# A nanobody interface on an ABM domain protein

The surface covered by the binder lay where a helical stretch of the target ran beside a β-strand, and it included both nonpolar and charged side chains. The target was an ABM domain-containing protein from Acidimicrobiales, possibly a single domain of it, and the binder was a nanobody (VHH). None of the binders was made or assayed, so all structures and effects on binding are predictions.

Target sequence: MDVSTIAIATFRCSPEGRSALTDFLSGEEGLSVTRAYEGAIRIETLLSNDSDDVILYEEWESVEHHQAYLGWRVETGLADFMSSNGIEFEISYHELSSI

Starting nanobody: QVQLQESGGGLVAAGGSLRLSCAASGNTYGIFYMGWYRQAPGKERELVASISFGGSTDYADSVKGRFTISRDNAKNTVYLAMASLKPEDTAVYYCAANSGWRTPDRLRNPDGWDYWGQGTQVTVSS

Modelled complex:
């Protein structure tokens, strides 16, 4: 049985960018699409208290599943959305521990 | 931790060609952009070319049509094929990488990159 992977996506936003991002993520083209994508297991959204960051905790069947999803998003509008709103993000991958 | 190692630099006559390579090692999952910068003596470091995980490229105007960036995602390696080299191309060439999306303007700024190689010298003789 393969161990799933956790992707941590940290979106760095201005206050206006955070509002735009959270609107997108909650909309019909947002996380409902993500949760239905091949390999997605569980997605949680964290709103930072100490900055305007938005953090996604994402459980996927594999790194490769998440990378395919992210590539699709970037090519189908996310790049333009991010540029228009001054948003940048970083991804790191982790193994979920049973601790 | 990602380590970047450049190779392929050297001395070449004007009009010649050279191919740089940069291999990423360590925790290479999540590397999204890779790119090449150069720094000539007395000048600021400047972006030469960048390439995304999906293959989207950008080039400095001064190298368009002469340089080609490519990457092999399976090997975590980025290449810069340099043709029609000019003395003005003489510089230390640096490999760079990051682990996320950056705006185009940020990719032209060195502070938009998370990891850097140590650089490889390219010298173009007249």
């Amino acid at each position: 049985m393969d161990v799933s992977t956790i992707a941590i996506a940290t979106f760095r936003c201005s206050p206006e960018g955070r509002s735009a991002l959270t609107d997108f993520l909650s909309g019909e083209e947002g996380l409902s699409v993500t949760r239905a994508y091949e390999g997605a297991i569980r997605i949680e959204t964290l709103l930072s208290n100490d900055s305007d960051d938005v953090i996604l905790y994402e459980e996927w069947e594999s790194v490769e599943h998440h990378q395919a999803y992210l590539g699709w998003r970037v090519e189908t509008g996310l790049a333009d959305f991010m540029s228009s709103n001054g948003i940048e993000f970083e991804i790191s991958y982790h193994e979920l521990s049973s601790i | 931790q990602v380590q970047l190692q450049e190779s392929g630099g050297g001395l070449v006559a004007a009009g010649g060609s050279l191919r740089l390579s940069c291999a990423a090692s360590g925790n290479t999952y999540g590397i999204f952009y890779m790119g090449w910068y150069r720094q000539a003596p007395g000048k600021e470091r400047e972006l030469v070319a960048s390439i995304s995980f999906g293959g989207s490229t950008d080039y400095a105007d001064s190298v368009k049509g002469r340089f080609t960036i490519s990457r092999d995602n399976a090997k975590n390696t980025v290449y810069l094929a340099m043709a029609s080299l000019k003395p003005e191309d003489t510089a230390v060439y640096y490999c760079a990488a990051n682990s996320g999306w950056r705006t185009p303007d940020r990719l032209r700024n060195p502070d938009g990159w998370d990891y850097w190689g140590q650089g490889t010298q390219v010298t173009v003789s007249s």

Residues are numbered sequentially along each chain, not by an antibody scheme. At the start, Y29 in the binder's CDR1 lay against target V63 and Y93, and binder F32 against target L70 and V74. In CDR3, S99 and W101 formed backbone hydrogen bonds with target I91 and F89, respectively, and R106 formed a salt bridge with target E88. Each step was made on the running best and compared with it.

## CDR1 between helix and strand

Step 1, G30V in CDR1, gave a predicted gain. The glycine had only grazed target Q67 and Y93, whereas valine nestled against L70, I91 and Y93 and made a backbone hydrogen bond with I91. The binder shifted: its T28 gained a backbone bond with target Y93, its Y29 moved to target S92, and its F32 traded target V74 for F89. Valine is nonpolar and favors extended backbones, so it probably both filled this patch and helped the loop pair with the strand. This design became the running best.

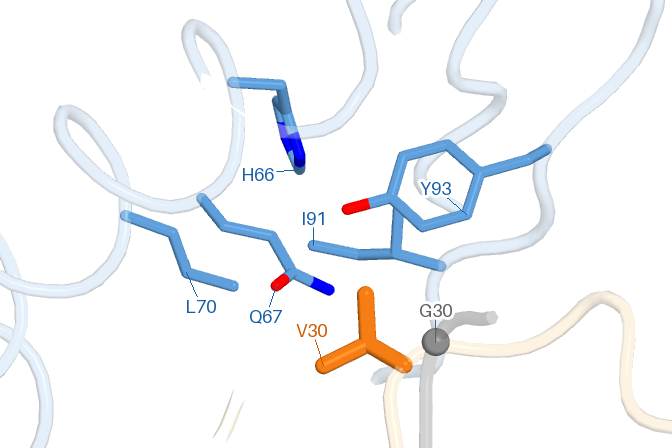
G30V beside target L70, I91 and Y93, with the old side chain gray, the new one orange and target residues blue. Here and below, any dashes link polar atoms that lie close in one sampled model; the text follows the consensus of the predictions, so the two can differ.

## CDR3 beside target F89

In step 2, W101R produced a large predicted loss. The tryptophan had rested against target A79 and F89, and with arginine the binder could no longer be placed reliably. A charged group was probably ill-suited to this nonpolar site, and the running best stood.

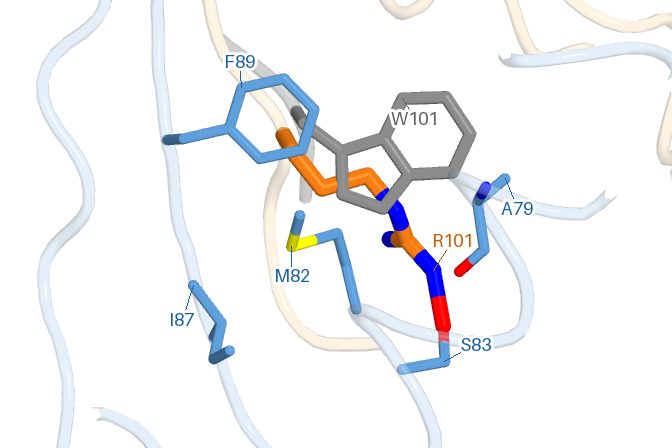
W101R with target A79, M82 and F89.

W101F, in step 3, left the binder about as likely to bind, by the model. Phenylalanine preserved the contacts with target A79 and F89, including the backbone bond, and also reached M82. A smaller aromatic ring apparently sufficed, but the substitution was not retained here.

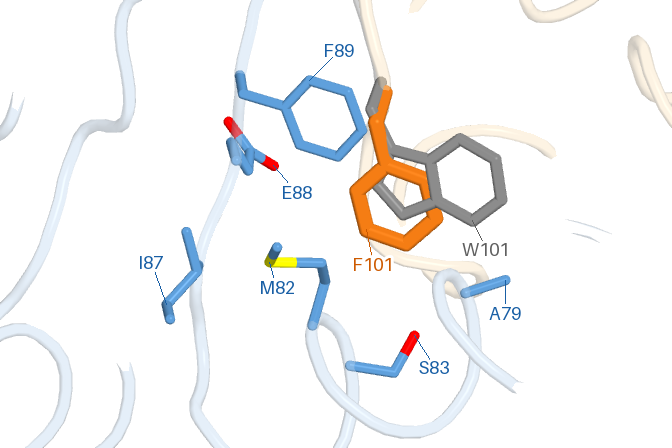
W101F with target A79, M82 and F89.

Step 4 tested R102K, with essentially no predicted change. Arginine had only brushed target E88 and F89, and lysine only brushed E88. The swap conserved the charge at a weakly engaged position, and arginine stayed.

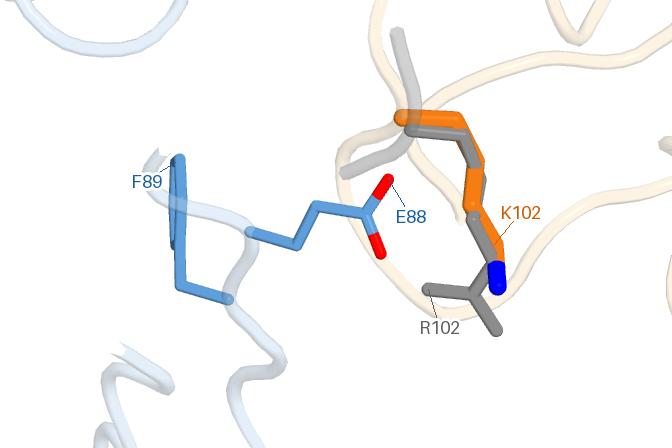
R102K with target E88 and F89.

## CDR1 and CDR2 at the margins

With Y29L in step 5, the binder was less likely to bind, by the model. The CDR1 tyrosine had spanned target E90 and S92, while leucine met only S92. A flat ring with a hydroxyl may have suited this polar face of the strand better, and tyrosine was kept.

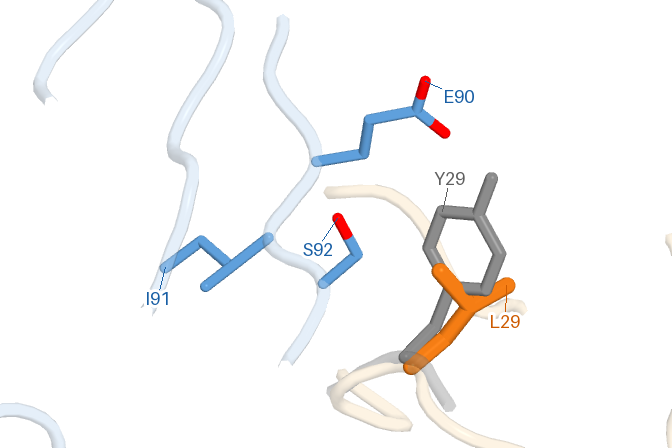
Y29L with target E90, I91 and S92.

Step 6, G54L in CDR2, also brought a predicted loss and was discarded. Glycine had scarcely reached target V74, whereas leucine pressed against G71 and V74. Binder W101 gained target M82 and S83, but binder V30 lost target L70. The added bulk against the helix may have disturbed the seating of CDR1.

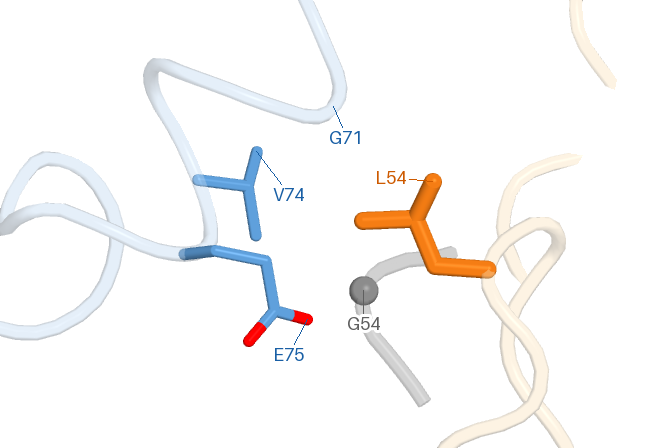
G54L with target G71, V74 and E75.

## CDR1 and CDR3 across the site

Step 7 combined Y29I, N98P and W101R, and the predicted loss was large. No dependable binding arrangement emerged to replace the contacts of binder Y29 and W101; N98, in CDR3, had made no consistent contact. W101R had done similar damage alone, so the effects of the other two could not be judged. None was retained.

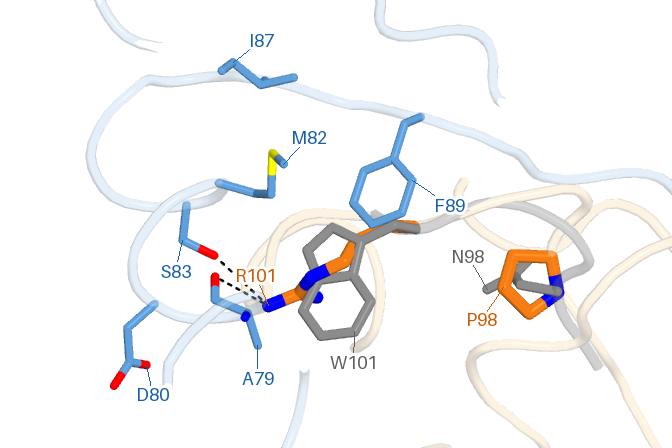
W101R and N98P with target A79, M82 and F89.

Step 8 combined F32W, N98I and W101F for a large predicted gain. Binder F32 had touched target L70, F89 and I91, while W32 reached further along the helical side, meeting L70, V74, L78 and F89. Binder F101 added target M82, and I98, like the asparagine before it, had no consistent partner. Binder R102 now formed a salt bridge with target E90, although it also sat near the like-charged R12. Fuller coverage of the nonpolar surface was a plausible cause, but this step could not divide the credit. All three substitutions entered the running best.

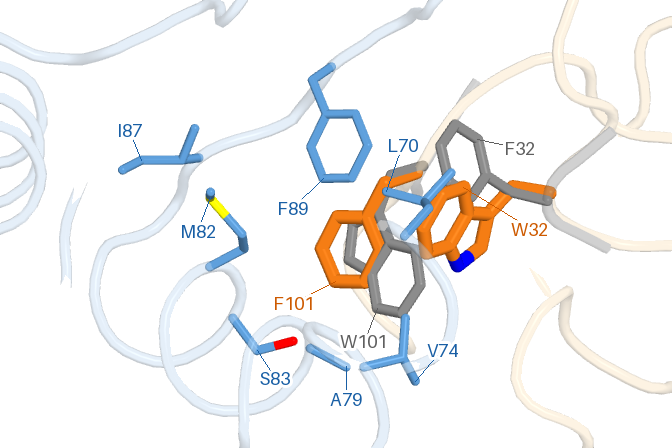
W101F and F32W with target L70, V74, A79, M82 and F89.

V30A, in step 9, made the binder much less likely to bind, by the model. Alanine kept target Y93 but lost L70, I91 and the backbone bond to I91. The binder shifted, breaking the bond from its T28 to target Y93 and the contact of its F53 with target L70, while its Y29 moved toward target V63, Q67 and Y93. A methyl group apparently could not hold CDR1 along the strand, so valine remained.

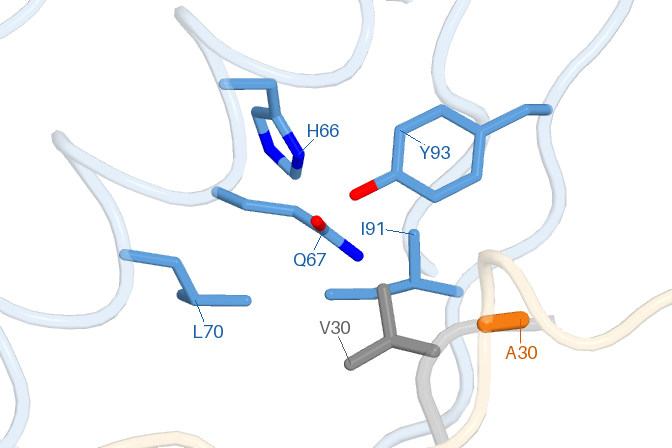
V30A with target L70, I91 and Y93.

Step 10, T28I in CDR1, was neutral in the prediction and was not adopted. Both residues bonded to target Y93 through the backbone, an interaction that needs no particular side chain.

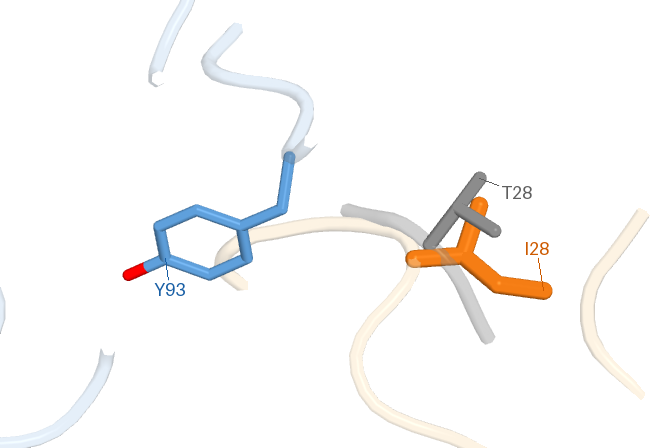
T28I with target Y93.

## CDR3 along the strand

A predicted gain followed S99V in step 11. Serine and valine each made only glancing contact with target E90, so the contacts did not explain the result. Valine may have steadied the loop's own conformation. It was carried into the running best.

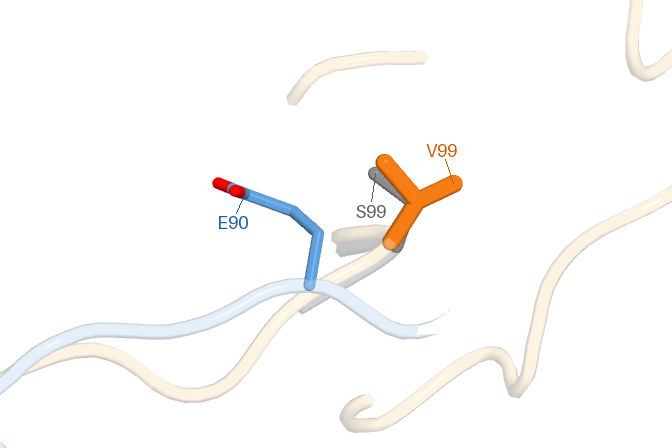
S99V with target E90.

In step 12, R102P led to a predicted loss and was dropped. Proline made no consistent contact, giving up the salt bridge with target E90, and binder T103 and R106 lost their respective hydrogen bond and salt bridge to target E88. Removing the charge near target R12 evidently did not compensate, and proline may also have distorted the loop.

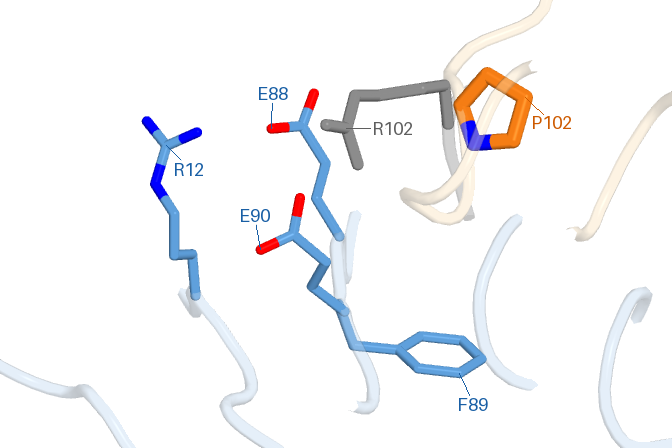
R102P with target R12, E88 and E90.

The reversion F101W, in step 13, left the binder less likely to bind, by the model. Tryptophan kept phenylalanine's contacts with target A79, M82, S83 and F89 and added I87 and E88, so lost contacts were not the explanation. The two rings had been equivalent in step 3, which suggested that the preference depended on the intervening substitutions. Phenylalanine stayed.

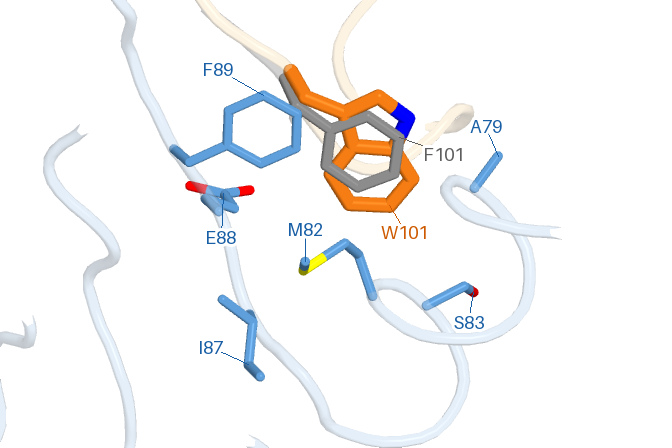
F101W with target A79, M82, S83, I87, E88 and F89.

## The strand's ends and the CDR1 patch

Step 14 introduced Y29D, T103P and R106F together, at a predicted loss. In CDR3, P103 lay against target E88 without the earlier backbone hydrogen bond, and F106 lost the salt bridge to it. In CDR1, D29 still met target S92, but T28 lost its bond to target Y93. Polar links had gone at both ends of the strand, and no single substitution could be blamed. The set was discarded.

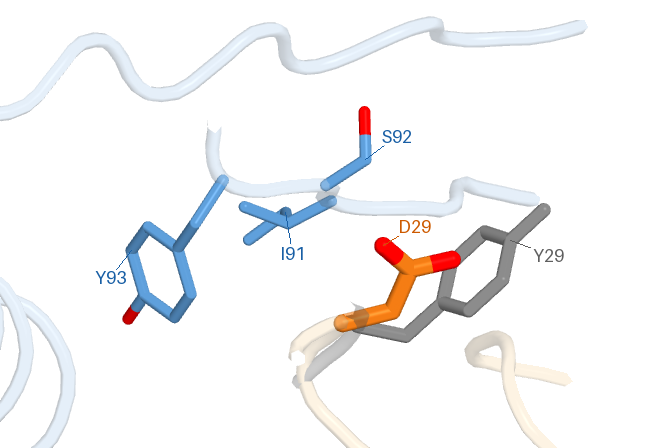
Y29D with target I91, S92 and Y93.

Step 15, the reversion V30G, gave a predicted loss, and valine was kept. Glycine only skimmed target I91, the backbone bonds of binder positions 28 and 30 disappeared, and binder Y29 returned to target V63 and Y93. This supported valine's role as an anchor, although the contacts did not show why alanine had cost more in step 9.

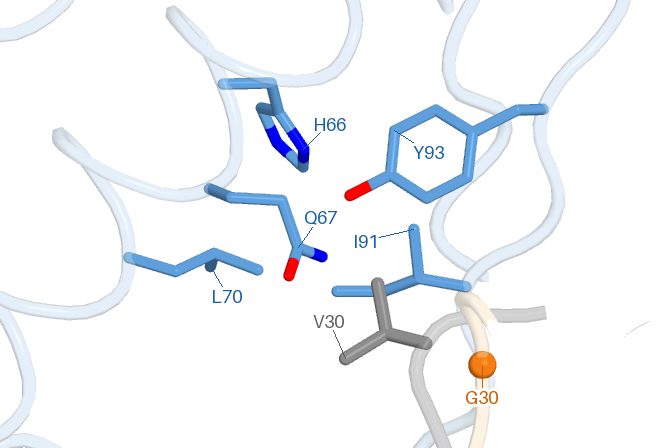
V30G with target L70, I91 and Y93.

Reverting W32F in step 16 caused a large predicted loss. Both rings touched target L70, V74 and F89, so the list of partners did not account for it; the broader indole may have filled the space more completely. This isolated W32 as an important residue in the running best, where it remained.

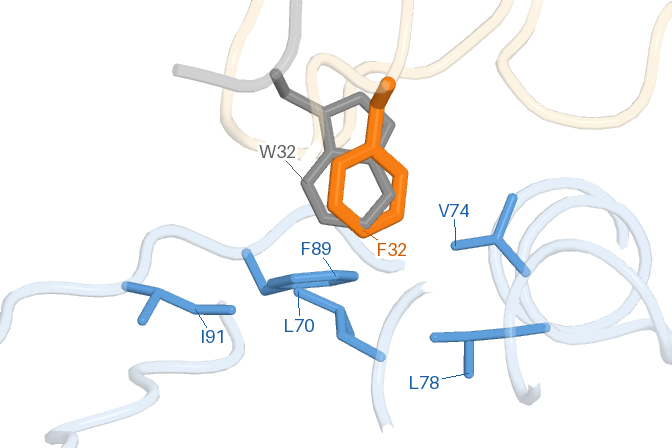
W32F with target L70, V74, L78, F89 and I91.

In step 17, Y29D alone made the binder less likely to bind, by the model, and was not kept. Aspartate still touched target S92, but binder T28 again lost its bond to target Y93, so this substitution could account for part of step 14. Since leucine had also given a predicted loss, the missing ring may have mattered as well as the added charge.

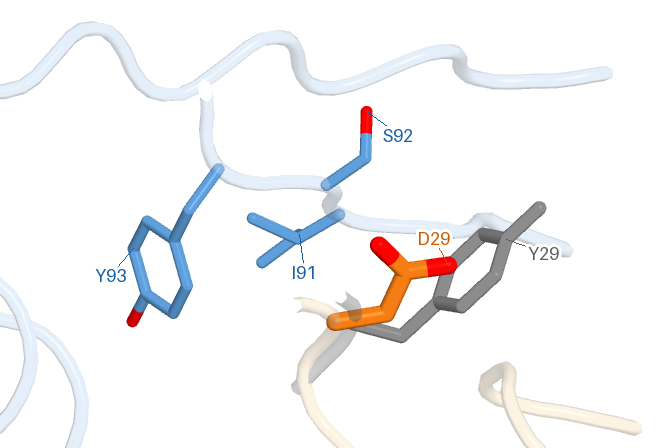
Y29D with target I91, S92 and Y93.

## The interface as a whole

The best design overall came from step 11 and carried G30V, F32W, N98I, S99V and W101F. Its interface was modelled with confidence, and it showed a large predicted gain over the start.

Final nanobody: QVQLQESGGGLVAAGGSLRLSCAASGNTYVIWYMGWYRQAPGKERELVASISFGGSTDYADSVKGRFTISRDNAKNTVYLAMASLKPEDTAVYYCAAIVGFRTPDRLRNPDGWDYWGQGTQVTVSS

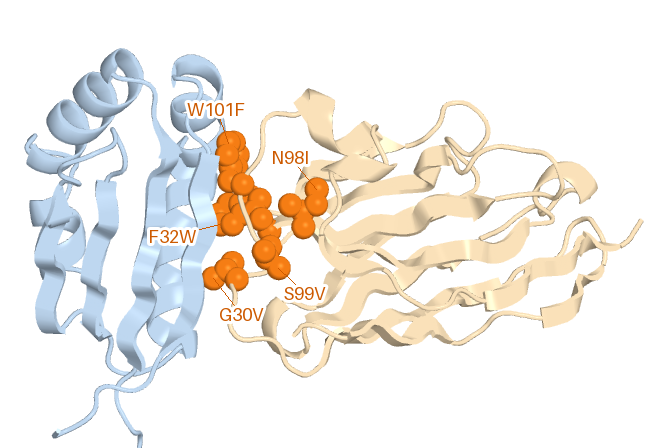
The final complex, with the target pale blue, the binder pale orange and side chains that differ from the start shown as orange spheres.

The predictions favored a binder that paired its backbone with the target strand at F89, I91 and Y93 while covering the nonpolar surface between strand and helices. Three binder positions carried that surface: valine at 30 against target L70, I91 and Y93; tryptophan at 32 against L70, V74 and F89; and an aromatic ring at 101, preferably phenylalanine in the final setting, against A79, M82, S83 and F89.

Around these, the predictions favored tyrosine at binder position 29 and valine at 99, while 28 tolerated threonine or isoleucine. Binder R102 and R106 complemented target E90 and E88, although R106 and I98 were never tested alone. The choices to avoid, by the model, were arginine at 101, alanine or glycine at 30, the smaller ring at 32, leucine or aspartate at 29, leucine at 54 and proline at 102.